User: The target is a DUF4154 domain-containing protein from Acinetobacter, possibly just one domain of it. Where does my 69-residue minibinder sit on it?

Target: MAYLKKIALMIGITFCISLSHATPASNIFNTTFSILSYAKWETNSPKLCVINNSGLIADFKRNAPTHSNYRIQPISVNEIANSHCQILFFSNLSAKDEQSILNNHVNFPALSISNNNIECENGSAFCLYRKNQGYAFKINMDSLTQSQVHIDPRVLLLAKSSESAE

Starting binder: MKKIEVTKAGDYYYLLDKSEDYTRLYLIAEDKDGNIKIYSFVFDEDDEKPTEEELKEAIKLYYELVNKQ

Computed backbone of the complex, before any changes:
């Protein structure tokens, strides 16, 4: 009866593979790039400037879309006025300081994004916030209009969708 | 000078200005202080065109934001 042992051994390998649901939660970096995909850049290589937080650079570079040409760099607040960045990412300033910088030091088209401005009533045009296990965002339309960046209005649908997502 | 028509769709006023290279959507709103503001958005010629449903929903969301802010 040697064949029954071999058959029983082969039948005993039933894999109950529980596939984890692979719905990756959004993060501040991939949410930022999703927003940026609605903007129309006049350059092939838009400059994404991370304000006063060089600790985020590696994560921005890691999350950059395949075949994108974003030039990701850290800058200090002092450098903003002469930077000509296409994107300004704020992470550790108040909404009031964001607004003051945008009003007084940004004389060029630039899209502003913040993860430290939950109310989004002044300051940056896009304000990231944690929702469940991922991120959503609010839009400050006055700031977006003042940015002078050309953008597809379907970014408004993305904002609503992110608010409703898990 | 090109004739421009403002469209009323329910409670909203907007204008689409189409060219060979892009379409610009203009939205007309009155802010809390009574100032008339004109906001604009751009669709590239190379982008997938918005459906009418997408456009109406985006316009609705825009006016909701302006009235809230």
């Amino acid at each position: 009866m040697a064949y029954l042992k071999k058959i029983a051994l082969m039948i005993g390998i039933t894999f109950c593979i529980s596939l984890s649901h692979a719905t990756p939660a959004s993060n501040i970096f991939n949410t930022t790039f999703s927003i940026l995909s609605y903007a129309k850049w006049e350059t092939n290589s838009p400059k994404l400037c991370v304000i006063n937080n060089s600790g985020l650079i590696a994560d921005f570079k890691r999350n950059a879309p395949t075949h994108s040409n974003y030039r990701i760099q850290p800058i200090s607040v002092n450098e903003i006025a002469n930077s000509h960045c296409q994107i300004l990412f704020f992470s550790n300033l108040s909404a009031k300081d964001e607004q003051s910088i945008l009003n007084n030091h940004v004389n060029f088209p630039a899209l502003s994004i913040s993860n430290n401005n939950i109310e989004c009533e002044n300051g940056s045009a896009f304000c990231l916030y944690r929702k469940n296990q991922g991120y959503a965002f609010k839009i400050n339309m006055d700031s977006l209009t003042q940015s002078q960046v050309h953008i597809d209005p379907r970014v408004l649908l993305l904002a609503k969708s992110s608010e409703s997502a898990e | 000078m090109k004739k421009i028509e403002v469209t009323k769709a329910g409670d909203y006023y907007y204008l689409l200005d189409k060219s060979e290279d892009y379409t610009r959507l203009y939205l007309i709103a009155e802010d809390k202080d009574g100032n008339i503001k004109i906001y604009s958005f751009v669709f590239d010629e190379d982008d997938e065109k918005p459906t009418e449903e997408e456009l109406k929903e985006a316009i609705k969301l825009y006016y909701e934001l302006v009235n809230k802010q």

Advisor: The target's site has a hydrophobic centre, including Met141, Ile151, Pro153, Leu156 and Leu157, bordered by charged Lys40, Asp142, Asp152, Arg154 and Lys160. The binder covers it mainly with its fourth strand and its helix. All structures here are computer models, and every effect on binding is predicted from them rather than measured.

User: What does histidine in place of the binder's Glu54 do?

Advisor: It is predicted to destabilize the complex. Glu54, on the helix, forms a salt bridge with target Arg154 and touches Leu157. Mostly neutral histidine probably forfeits that pairing, though the variant cannot be placed reliably.

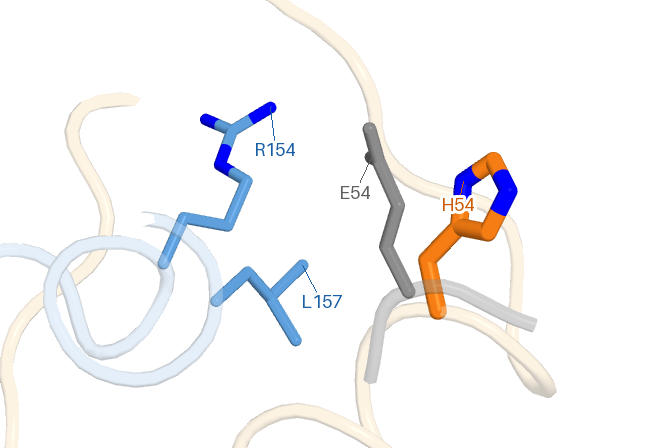
Histidine (orange) in place of Glu54 (gray), with target Arg154 and Leu157 (blue). The close-ups each come from a single predicted structure, whose polar contacts are dashed; some don't hold up in repeat predictions, and the text doesn't count them.

User: And methionine in place of Phe41, on the fourth strand?

Advisor: Predicted stability is about unchanged. Methionine keeps the ring's contacts with target Ile151 and Pro153 but loses Met141. New backbone hydrogen bonds from binder Asp44 to target Asp152 and Arg154 may compensate. Only improvements enter the parent sequence, the best design so far, so this edit is dropped.

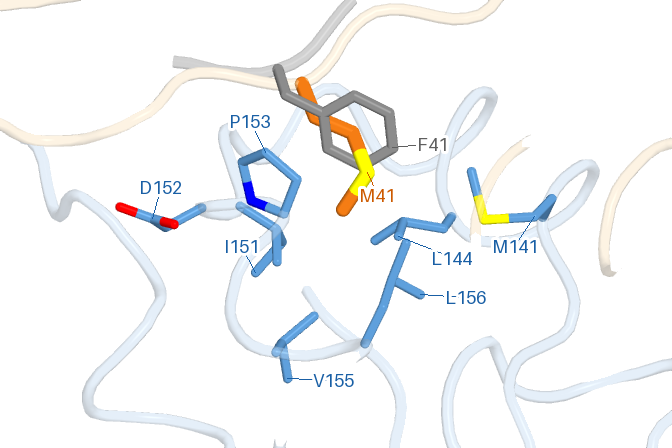
Methionine in place of Phe41, with target Met141, Ile151 and Pro153.

User: Lysine in place of Tyr62?

Advisor: The complex is predicted to be destabilized. This helix tyrosine rests against target Met141. Lysine's contacts are uncertain, but a charge likely suits that nonpolar neighbour poorly.

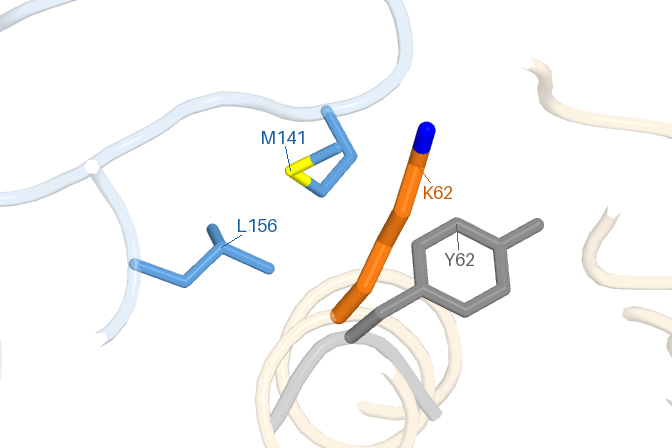
Lysine in place of Tyr62, with target Met141 and Leu156.

User: What about tyrosine in place of Val42?

Advisor: This step is predicted to destabilize the complex. Val42 touches target His150 and hydrogen-bonds to Ile151, backbone to backbone. No dependable arrangement emerges for tyrosine, whose bulk may disturb that strand pairing.

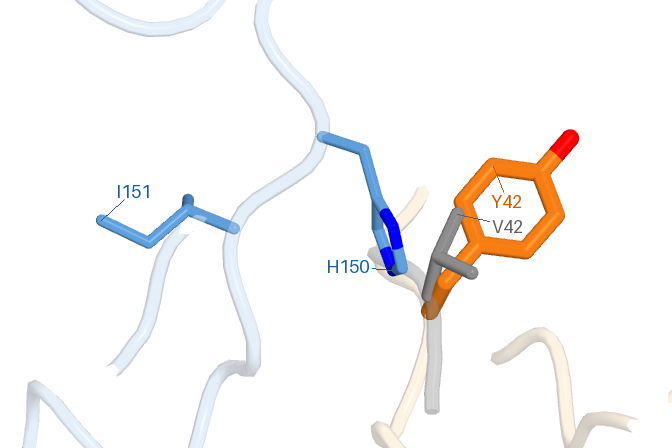
Tyrosine in place of Val42, with target His150 and Ile151.

User: Tyrosine in place of Glu54?

Advisor: Destabilization is predicted, with the binding geometry unresolved. A ring might cover target Leu157, but it cannot replace glutamate's charge opposite Arg154.

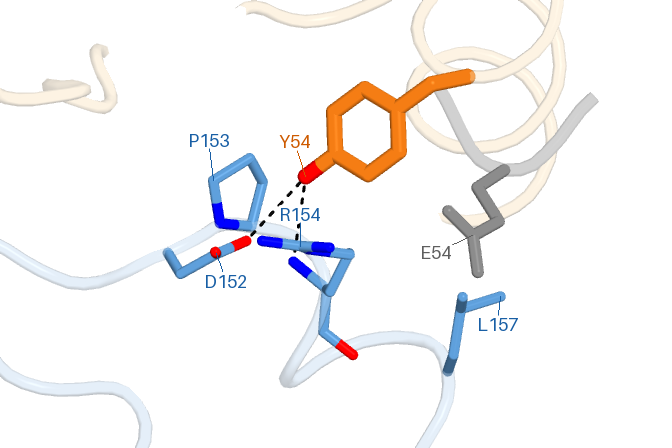
Tyrosine in place of Glu54, with target Arg154 and Leu157.

User: How does tryptophan in place of Glu57 fare?

Advisor: It is predicted to destabilize the complex. From the helix, Glu57 lies against target Leu157 and pairs with Lys160. Lost charge or added bulk could be responsible, but the model is too uncertain to say.

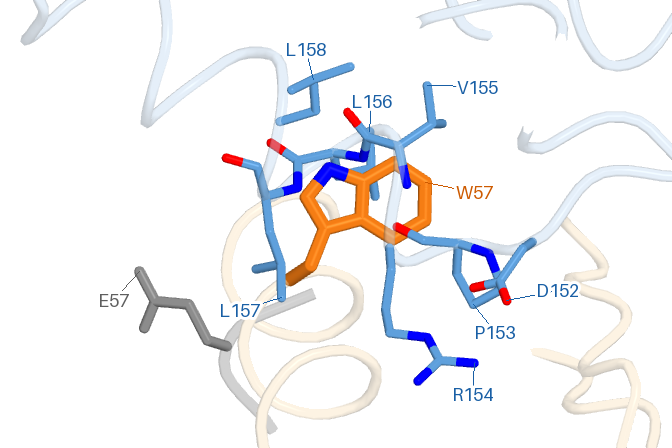
Tryptophan in place of Glu57, with target Arg154, Leu156 and Leu157.

User: Serine in place of Gln69, the binder's last residue?

Advisor: The prediction is a destabilized complex, without a trustworthy placement. Glutamine hydrogen-bonds to the backbone of target Ile139 and Met141, and serine may be too short to reach.

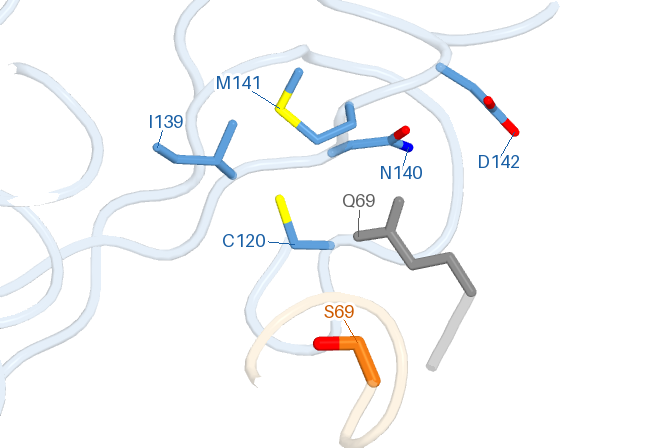
Serine in place of Gln69, with target Ile139 and Met141.

User: And tyrosine in place of Phe43?

Advisor: This is predicted to stabilize the complex greatly, and it enters the parent sequence. On the fourth strand, phenylalanine touches target Asp152 and Pro153. Tyrosine keeps only Pro153, while binder Val42 gains contact with target Lys40. The added hydroxyl may suit this polar border, but these contacts do not explain so large a gain.

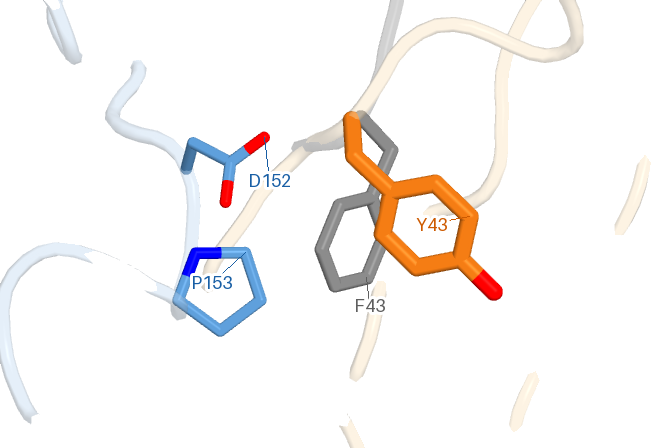
Tyrosine in place of Phe43, with target Asp152 and Pro153.

User: What about arginine in place of that Tyr43?

Advisor: Strong destabilization is predicted, and the binder has no clear position. Flexible, charged arginine probably cannot reproduce the ring's fit against target Pro153.

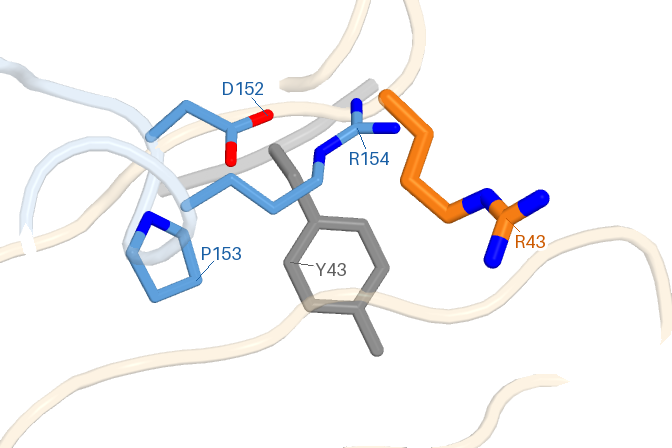
Arginine in place of Tyr43, with target Asp152, Pro153 and Arg154.

User: Glutamine in place of Leu65, on the helix?

Advisor: Predicted stability hardly moves, so leucine stays. Its contact with target Met141 gives way to a faint brush with Ile139, and target Leu156 meets binder Ala58 instead of Leu61.

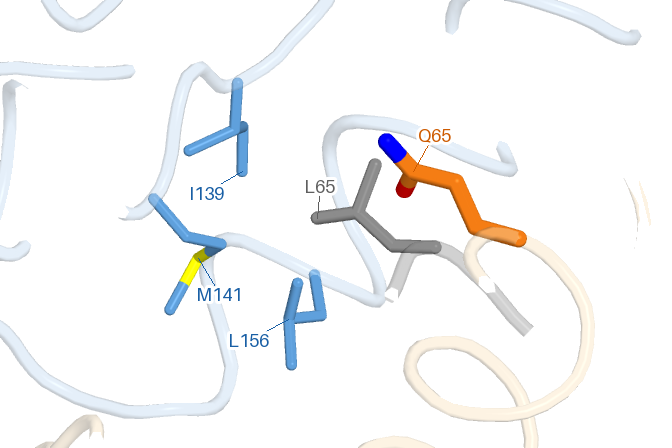
Glutamine in place of Leu65, with target Ile139, Met141 and Leu156.

User: Phenylalanine in place of Leu65?

Advisor: This too is predicted to be neutral. The ring finds no consistent partner on the target, suggesting that leucine's contact with Met141 contributes little.

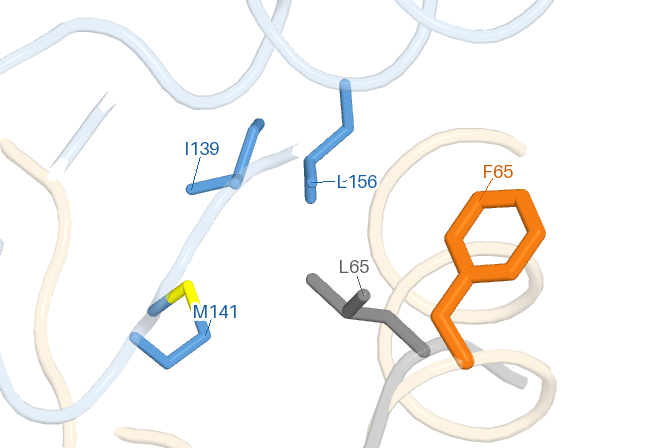
Phenylalanine in place of Leu65, with target Ile139, Met141 and Leu156.

User: What does glutamine in place of Asp44 do?

Advisor: The complex is predicted to be about as stable. In the current parent sequence, this strand aspartate forms a salt bridge with target Lys40. Glutamine still touches that lysine, so the charge appears dispensable.

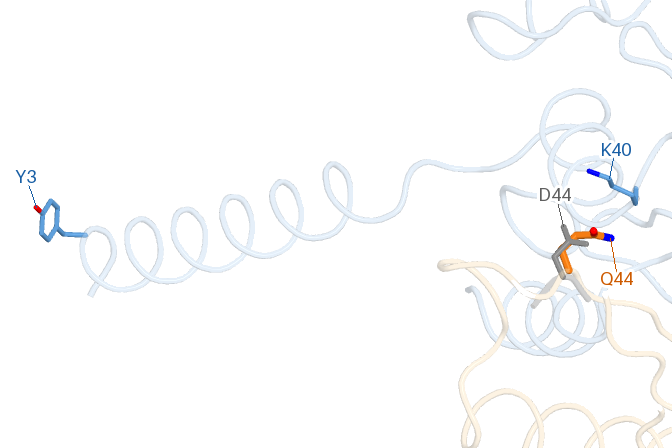
Glutamine in place of Asp44, with target Tyr3 and Lys40.

User: Tryptophan in place of Phe41?

Advisor: It is predicted to destabilize the complex severely. Phe41 now contacts target Met141, Ile151, Asp152, Pro153 and Leu156. Tryptophan retains Ile151 and Pro153 and reaches Leu144, but the binder shifts, and its Arg24 loses a hydrogen bond to target His150. The double ring seems too large here.

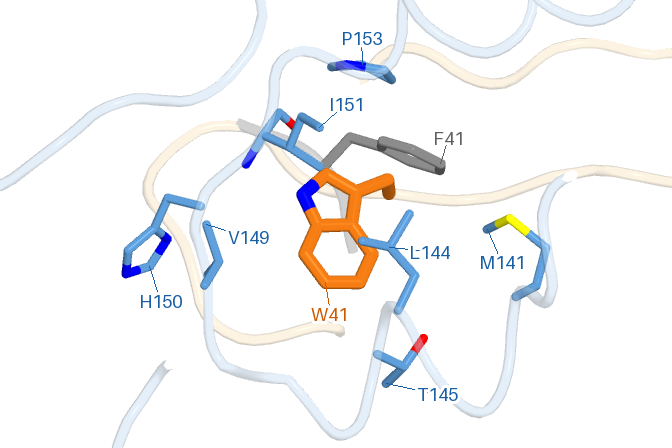
Tryptophan in place of Phe41, with target Leu144, Ile151 and Pro153.

User: Tyrosine in place of Phe41?

Advisor: This step is predicted to stabilize the complex, so Tyr41 joins Tyr43 in the parent sequence. The ring leaves target Met141 and Leu156 to lie along His150 through Pro153. Binder Tyr39 trades its hydrogen bond with target Asp142 for one to the Ile151 backbone and gains Leu144. Binder Leu27 replaces Leu25 against target Pro153. This repacking may account for the gain. Binder Arg24 loses its hydrogen bond here too, so that loss alone is unlikely to explain the tryptophan result.

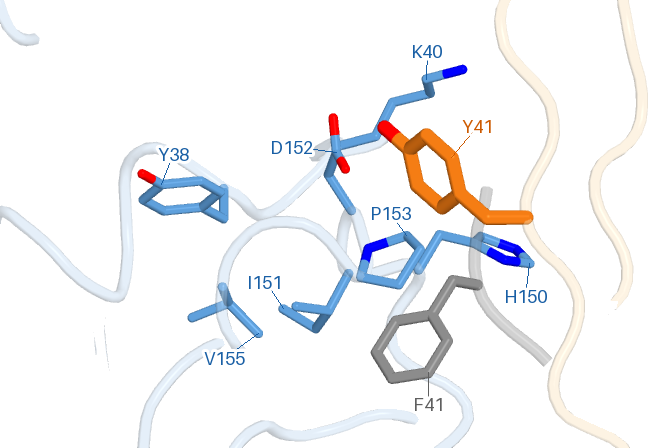
Tyrosine in place of Phe41, with target His150, Ile151, Asp152 and Pro153.

User: How about isoleucine in place of Leu15, on the second strand?

Advisor: A large destabilization is predicted, with no reliable docking. Leu15 has no lasting target contact, so the interface offers no explanation. Isoleucine's different branching might upset the binder's own packing.

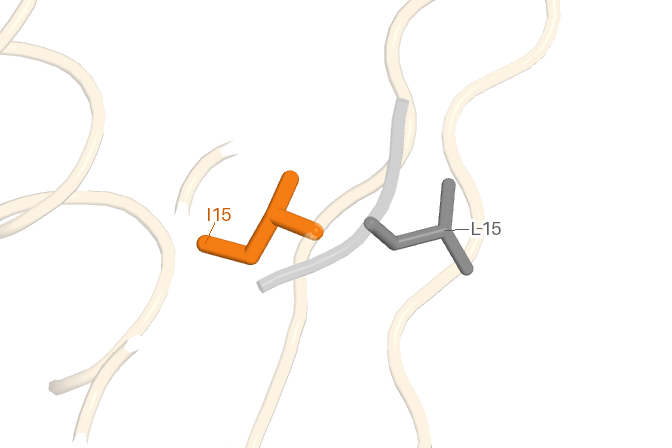
Isoleucine in place of Leu15, with no target residue near enough to draw.

User: Isoleucine in place of Glu48?

Advisor: The complex is predicted to be sharply destabilized. This loop glutamate makes a backbone hydrogen bond with target Arg154. The variant's contacts are unclear, but a branched, nonpolar residue could reshape the loop or remove helpful negative charge.

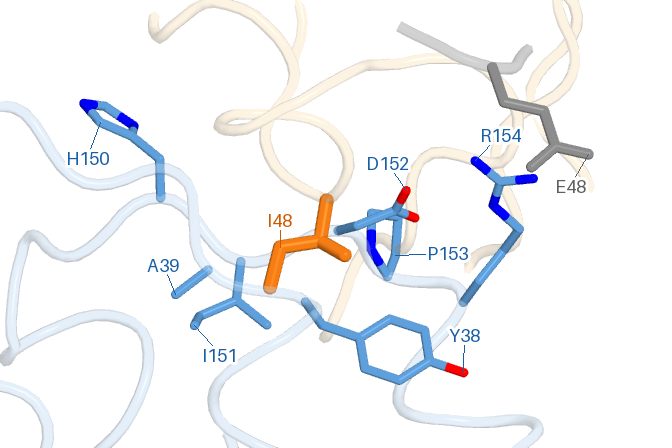
Isoleucine in place of Glu48, with target Asp152, Pro153 and Arg154.

User: And tryptophan in place of Tyr39, on the fourth strand?

Advisor: No appreciable change in stability is predicted, so tyrosine stays. Tryptophan preserves the hydrogen bond to target Ile151 and the contacts with Met141, Leu144 and Pro153. It adds packing against Ile151, Val155 and Leu156, yet the wider contact brings no evident benefit.

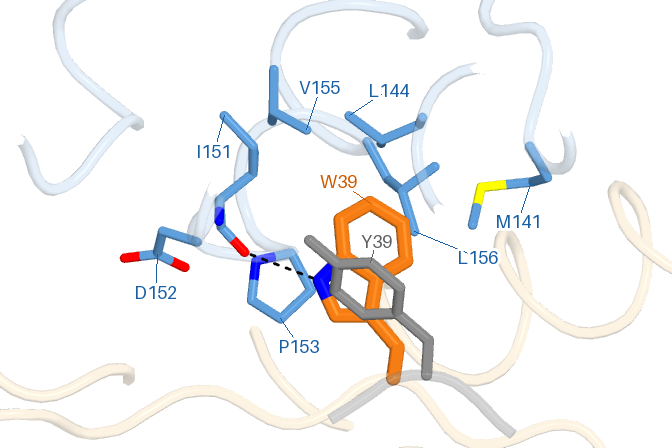
Tryptophan in place of Tyr39, with target Met141, Ile151, Val155 and Leu156.

User: Lysine in place of Glu54?

Advisor: This is predicted to destabilize the complex heavily. The geometry is uncertain, but reversing the charge probably turns the salt bridge with target Arg154 into repulsion.

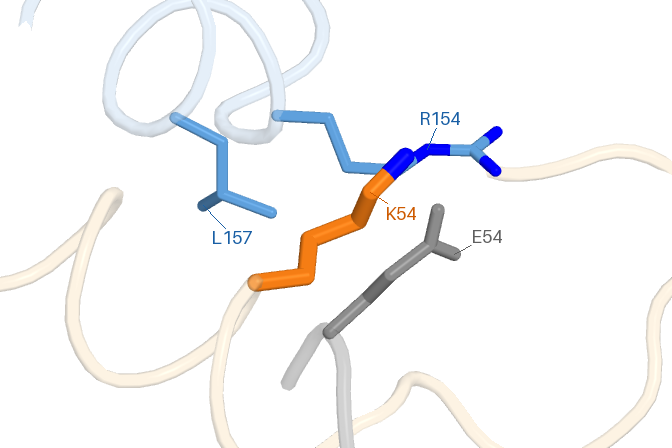
Lysine in place of Glu54, with target Arg154 and Leu157.

User: Phenylalanine in place of Tyr62?

Advisor: Predicted stability stays level, and the parent sequence stands. Both rings rest on target Met141. Together with the lysine result, this suggests that the ring matters more than its hydroxyl.

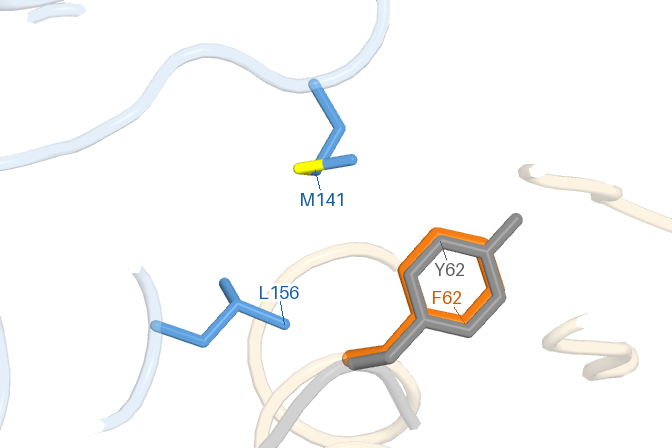
Phenylalanine in place of Tyr62, with target Met141 and Leu156.

User: Which design is best overall, and what does this target want?

Advisor: The best has tyrosine in place of both Phe41 and Phe43, and is predicted to form a far more stable complex than the starting binder.

Final binder: MKKIEVTKAGDYYYLLDKSEDYTRLYLIAEDKDGNIKIYSYVYDEDDEKPTEEELKEAIKLYYELVNKQ

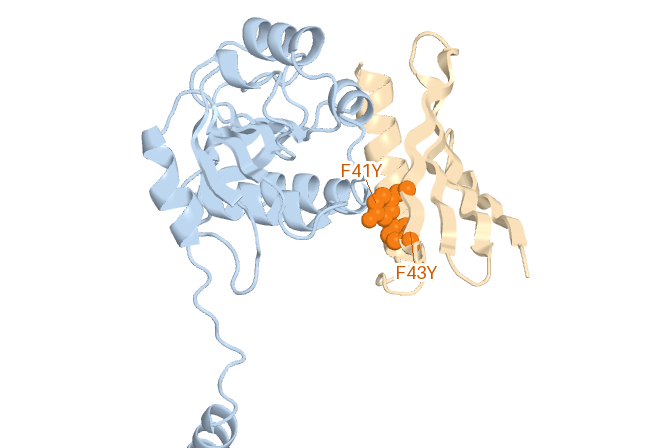
The final complex, with the target pale blue, the binder pale orange, and its Tyr41 and Tyr43 side chains as orange spheres.

The predictions favor an aromatic strand laid along the target's His150 to Pro153 stretch. Tyrosine does best at binder positions 41 and 43, and in the final model Tyr43 hydrogen-bonds to target Asp152. Position 39 accepts tyrosine or tryptophan, while position 42 prefers valine to tyrosine.

Around that strand, they favor glutamates at binder positions 48 and 54 facing target Arg154, another at 57 beside target Leu157, and a ring at 62 against target Met141. Binder Leu61 covers target Leu156, Leu157 and Lys160, though no edit tests it. Positions 44 and 65 tolerate the replacements tried.

They disfavor tryptophan at 41 or 57, positive charge at 43, 54 or 62, and shortening Gln69 to serine. They also favor keeping binder Leu15, where even a conservative edit away from the interface is predicted to be costly.